# Nanobody substitutions against an Rrf2 family transcriptional regulator

The target, an Rrf2 family transcriptional regulator from Verrucomicrobiota: MTSHSQTTGYAIEALACLARQRPASMLVREIAAETAIPLPYLSKIFQRLADAGIVESKRGYKGGVRLARPPGKVSLLEIHAAAESSKAGEADEESPRPGTFWQAFQQSYRDKLAAMSLADVFDFEVHT

The starting nanobody, numbered sequentially along the chain: EVQLVESGGGLVQAGGSLRLSCVASGIPRLSLFMAWYRQPPGNERDWVATILVKITFYADSVKGRFTVSRDNAKNTLYLQMNSLEPEDTATYYCWDNPRNIWGQGTLVTVSS

All structures and binding effects here are computed predictions, not measurements.

## 1. L32M

Problem: The binder's L32, in CDR1, rests against target E13, V121, F124 and E125, and its backbone hydrogen-bonds to E13. What is the expected affinity change for the L32M variant?

Solution: A decrease. The model cannot place this variant reliably. Methionine is hydrophobic too, but its flexible, unbranched chain may fill the space less snugly than leucine.

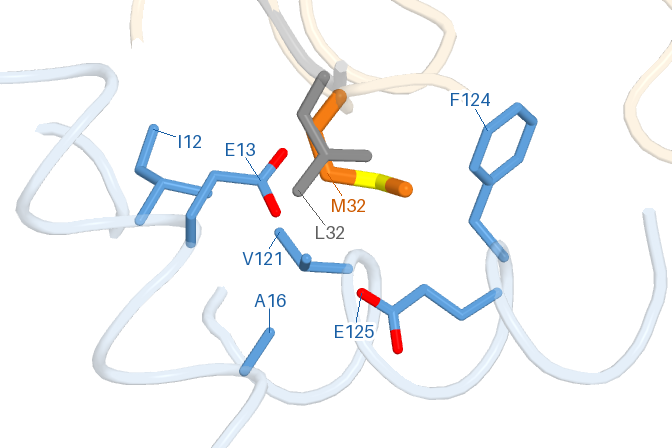
L32M near target E13, V121, F124 and E125, with the old side chain gray, the new one orange and target residues blue. Here and below, any dashes link polar atoms that lie close in one sampled model; the text counts only contacts that most of the models share.

## 2. L32A

Problem: The same leucine lies between the helices bearing target E13 and F124. Identify the impact of L32A on predicted binding strength.

Solution: Predicted binding strength decreases sharply, and the docking is again uncertain. Alanine keeps the backbone's ability to hydrogen-bond, so the loss probably comes from removing nonpolar bulk. The starting design remains the baseline.

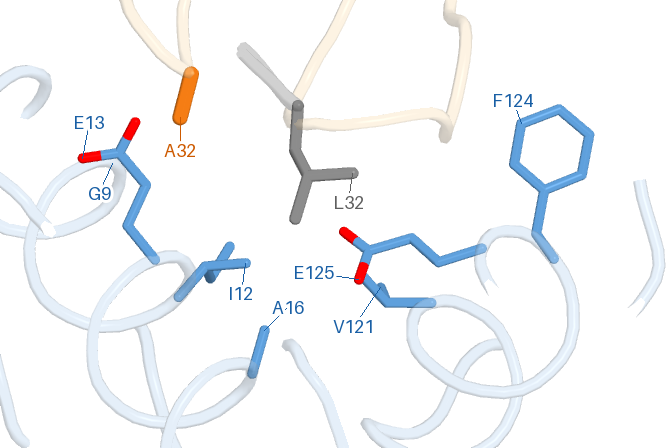
L32A with target I12, E13, V121 and F124.

## 3. F33Y

Problem: The binder's F33, also in CDR1, touches target H4 and G9. What is the net effect on modelled binding when the baseline is altered to give F33Y?

Solution: A net loss, with no dependable binding geometry. Glycine lets a ring approach a helix closely, and such tight quarters may leave little room for an added hydroxyl.

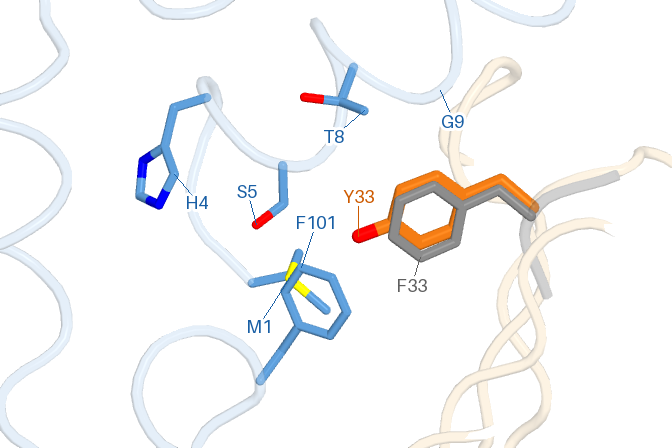
F33Y with target H4, S5, T8 and G9.

## 4. N97R

Problem: In CDR3, the binder's N97 hydrogen-bonds to the backbone of target S5. It also lies against target Q6 and bonds to it through its own backbone. Gain, loss or no change in predicted binding from N97R?

Solution: A large loss. The model finds no convincing arrangement for the complex. A short amide suits hydrogen bonding to a nearby backbone, whereas long, charged arginine probably overshoots.

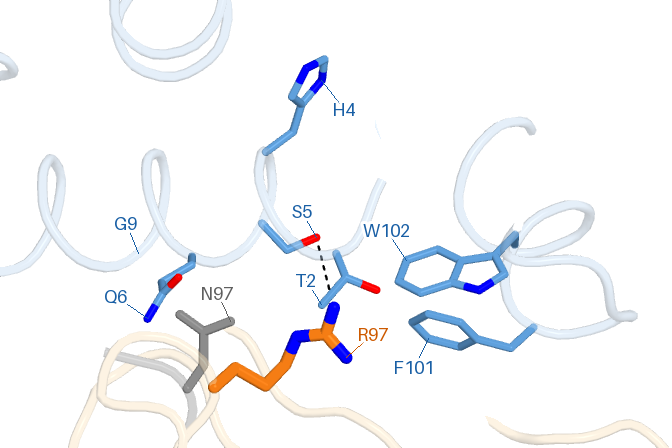
N97R with target H4, S5 and Q6.

## 5. P98L

Problem: The binder's P98, in CDR3, sits against target Y10 and E13. What happens to computed binding if we go with P98L?

Solution: Nothing really; it is roughly unchanged. L98 keeps both partners and reaches target I37, while binder F33 picks up target S5. The extra contact may merely offset the loss of proline's rigidity. The baseline keeps P98.

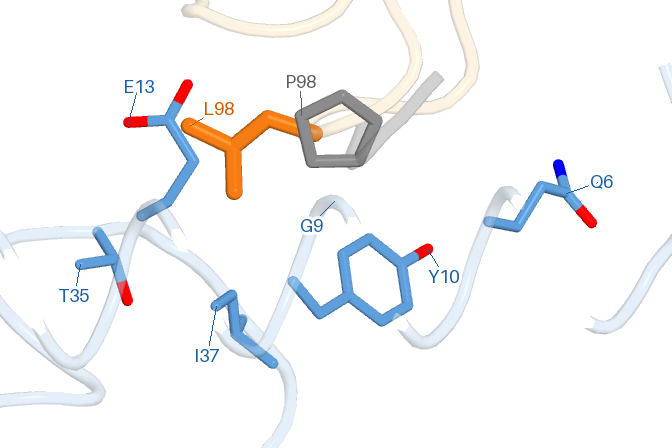
P98L with target Y10, E13 and I37.

## 6. I55L

Problem: The binder's I55, in CDR2, leans on target K112 and M116. What is the expected affinity change for the I55L variant?

Solution: An increase. L55 has the same partners, and binder L32 now also meets target I12. Moving the branch one carbon outward may give a better fit against methionine and the nonpolar stem of lysine. I55L enters the baseline.

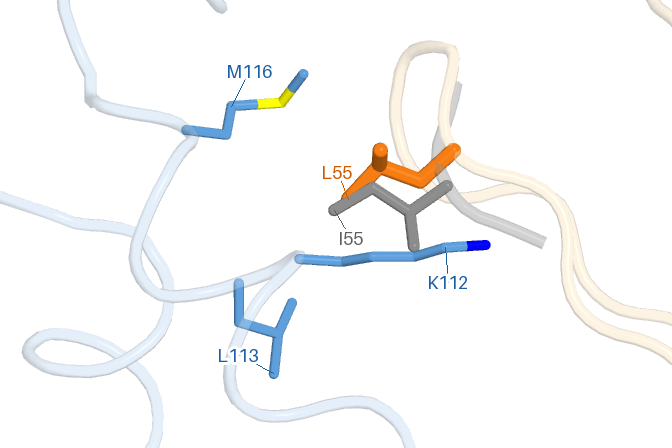
I55L with target K112, L113 and M116.

## 7. P98Y

Problem: In the new baseline, the binder's P98 touches target G9, Y10 and E13. Identify the impact of P98Y on predicted binding strength.

Solution: Predicted binding strength falls steeply. Y98 reaches target I37 and hydrogen-bonds to the backbone of target T35, but leaves G9. Binder R99 loses its own bond to T35, and binder L32 loses target I12. Since leucine is tolerated here, the bulky ring is the likely culprit, making new contacts at the expense of existing ones.

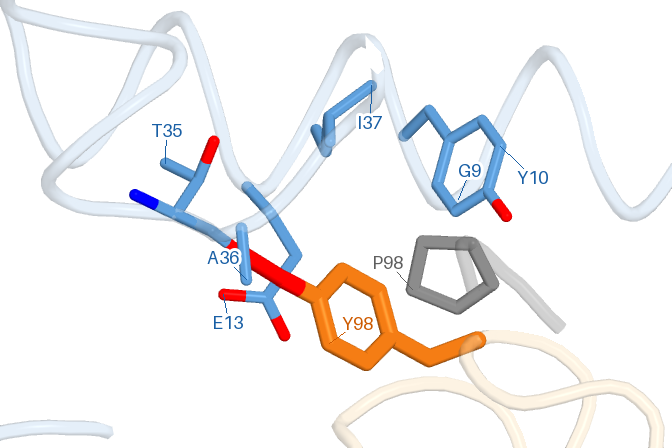
P98Y with target Y10, E13, T35 and I37.

## 8. Y58W

Problem: The binder's Y58, in CDR2, only grazes target Y109. What is the net effect on modelled binding when the baseline is altered to give Y58W?

Solution: A net loss. W58 makes no lasting contact with the target. So marginal a contact hardly explains the drop; the larger ring may disturb the binder's own CDR2.

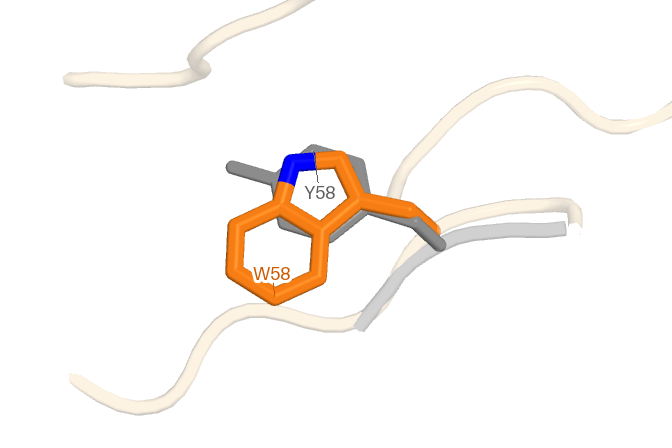
Y58W, with no target residue near enough to be drawn.

## 9. F33W

Problem: The binder's F33 now rests on target G9. Gain, loss or no change in predicted binding from F33W?

Solution: Loss. W33 keeps G9 and adds target T8, but CDR3's hold on target Q6 changes: binder P98 gains a backbone hydrogen bond, while binder N97 loses one and binder N100 loses contact. As with tyrosine, a larger side chain seems to crowd this site.

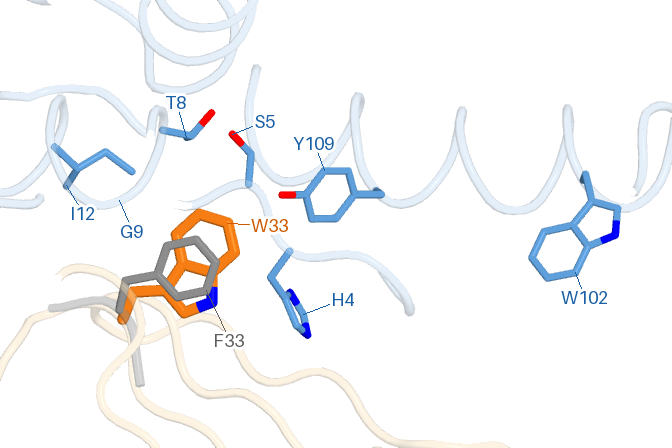
F33W with target T8, G9 and I12.

## 10. V53A

Problem: The binder's V53, in CDR2, nestles among target M116, V121 and F124. What happens to computed binding if we go with V53A?

Solution: It gets much weaker, and the model is unsure where the binder sits. All of valine's partners are hydrophobic, so trimming its methyl groups probably leaves a gap in a nonpolar cluster.

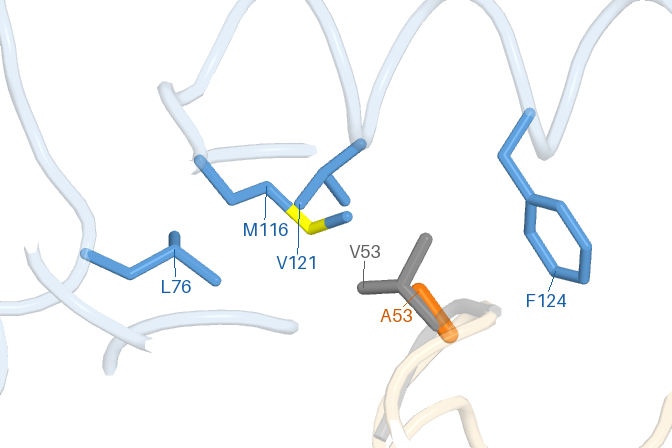
V53A with target M116, V121 and F124.

## 11. R29F

Problem: The binder's R29, in CDR1, touches target R20, bringing positive charges together. What is the expected affinity change for the R29F variant?

Solution: A decrease. F29 has no consistent target partner, and binder L32 loses target I12. Removing a like-charge pairing is not enough, perhaps because arginine offers useful contact and suits this charged surface better than a hydrophobic ring.

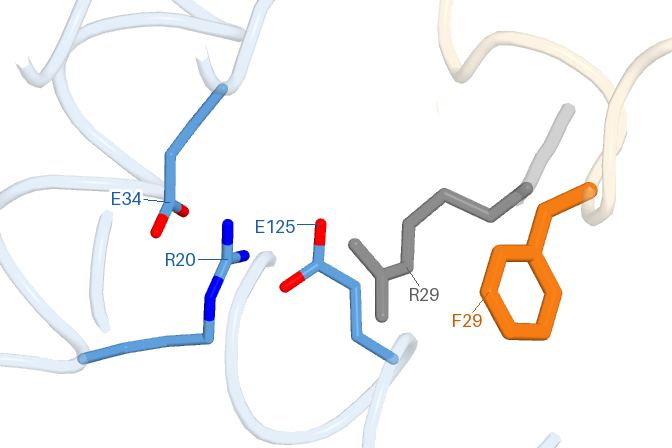
R29F with target R20, E34 and E125.

## 12. L52I

Problem: The binder's L52, in CDR2, contacts target I12. Identify the impact of L52I on predicted binding strength.

Solution: Predicted binding strength increases. I52 lies against target F101 instead, and the backbone of binder Y58 gains a hydrogen bond to target Y109. Branching nearer the backbone may seat CDR2 better while preserving hydrophobic bulk. L52I joins I55L in the baseline.

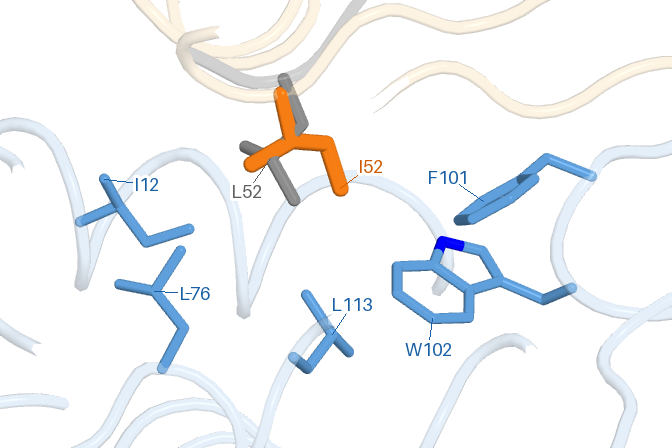
L52I with target I12, F101 and L113.

## 13. L55K

Problem: The binder's L55 now touches target K112, L113 and M116. What is the net effect on modelled binding when the baseline is altered to give L55K?

Solution: A large net loss, leaving the binder without a trustworthy placement. Lysine would bring a positive charge next to K112 and into a largely nonpolar patch, both probably costly.

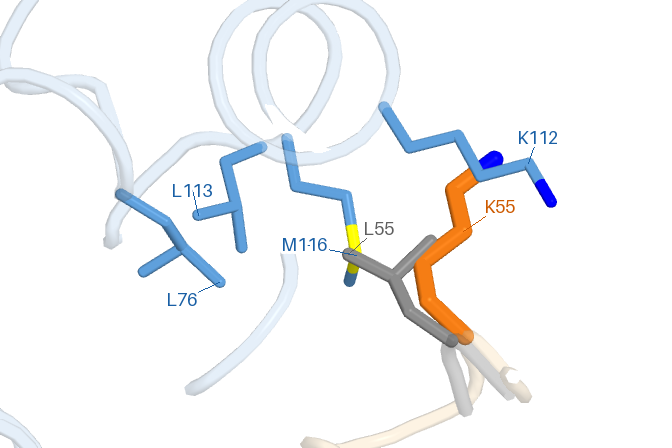
L55K with target K112, L113 and M116.

## 14. S31G

Problem: The binder's S31, in CDR1, just brushes target E13. Gain, loss or no change in predicted binding from S31G?

Solution: Gain. G31 is just as peripheral, but binder R99 now forms a salt bridge with E13 and touches target A36. The benefit looks indirect: glycine may free space or let the loop relax, helping the opposite charges meet. S31G is carried into the baseline.

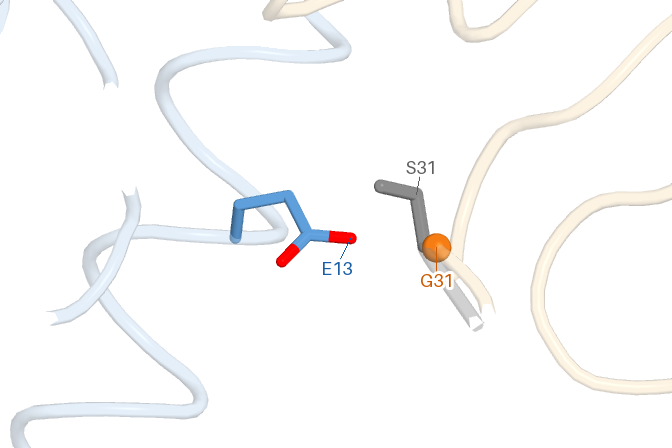
S31G with target E13.

## 15. I52G

Problem: The binder's I52 sits against the ring of target F101. What happens to computed binding if we go with I52G?

Solution: It gets far weaker, and no reliable complex emerges. Unlike position 31, this position uses its side chain at the interface. Glycine probably leaves a hydrophobic cavity and loosens CDR2.

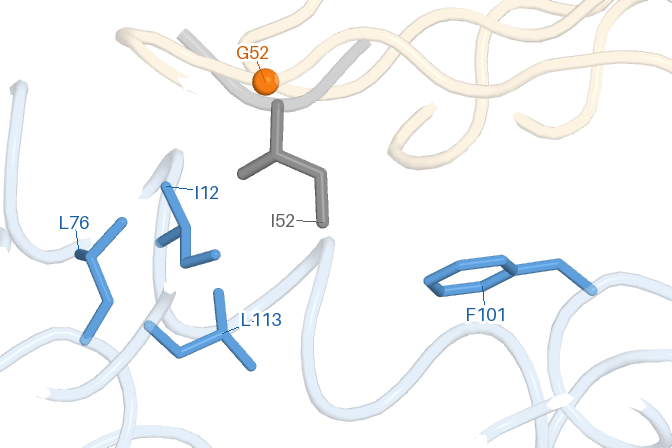
I52G laid onto the earlier design's pose, with target I12, F101 and L113.

## 16. Y58F

Problem: The binder's Y58 hydrogen-bonds through its backbone to target Y109. What is the expected affinity change for the Y58F variant?

Solution: None to speak of. F58 has no persistent target contact, so neither that bond nor the hydroxyl appears essential. Given the tryptophan result, ring size may matter more. The baseline keeps Y58.

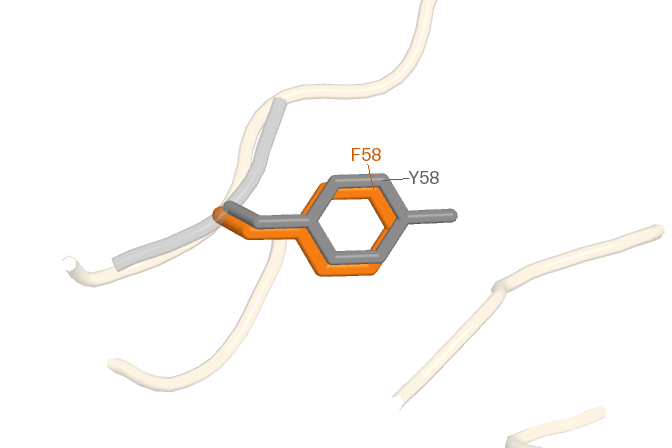
Y58F, with no target residue within drawing range.

## The resulting design

The best design carries S31G+L52I+I55L: EVQLVESGGGLVQAGGSLRLSCVASGIPRLGLFMAWYRQPPGNERDWVATIIVKLTFYADSVKGRFTVSRDNAKNTLYLQMNSLEPEDTATYYCWDNPRNIWGQGTLVTVSS

It is predicted to bind far better than the starting nanobody, and its interface is modelled with confidence.

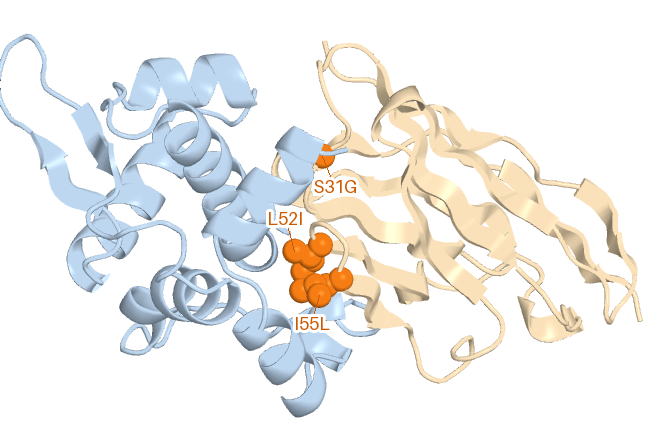
The final complex, with the target pale blue, the binder pale orange and the side chains that differ from the start as orange spheres.

## What this target wants from a binder

The predictions favor closely fitted hydrophobic side chains in CDR1 and CDR2. On the binder, that means leucine at 32 against target I12 and F124, phenylalanine at 33 against G9, F101 and W102, isoleucine at 52 against F101, valine at 53 among M116, V121 and F124, and leucine at 55 against K112, L113 and M116. Shape counts, since leucine and isoleucine are preferred at different positions. Binder Y37, W47 and F57 also meet the target around F101 in the final model, though no substitution tests them.

Around these contacts, the predictions favor specific polar pairings. Binder N97 hydrogen-bonds to target S5 and Q6, and binder R99 pairs with target E13, apparently helped by glycine at 31. Binder R29 ends up in a salt bridge with target E125 despite lying near R20. Position 98 accepts proline or leucine, and 58 accepts tyrosine or phenylalanine.

The predictions disfavor shrinking binder positions 32, 52 or 53, methionine at 32, phenylalanine at 29, positive charge at 55 or 97, and extra aromatic bulk at 33, 58 or 98.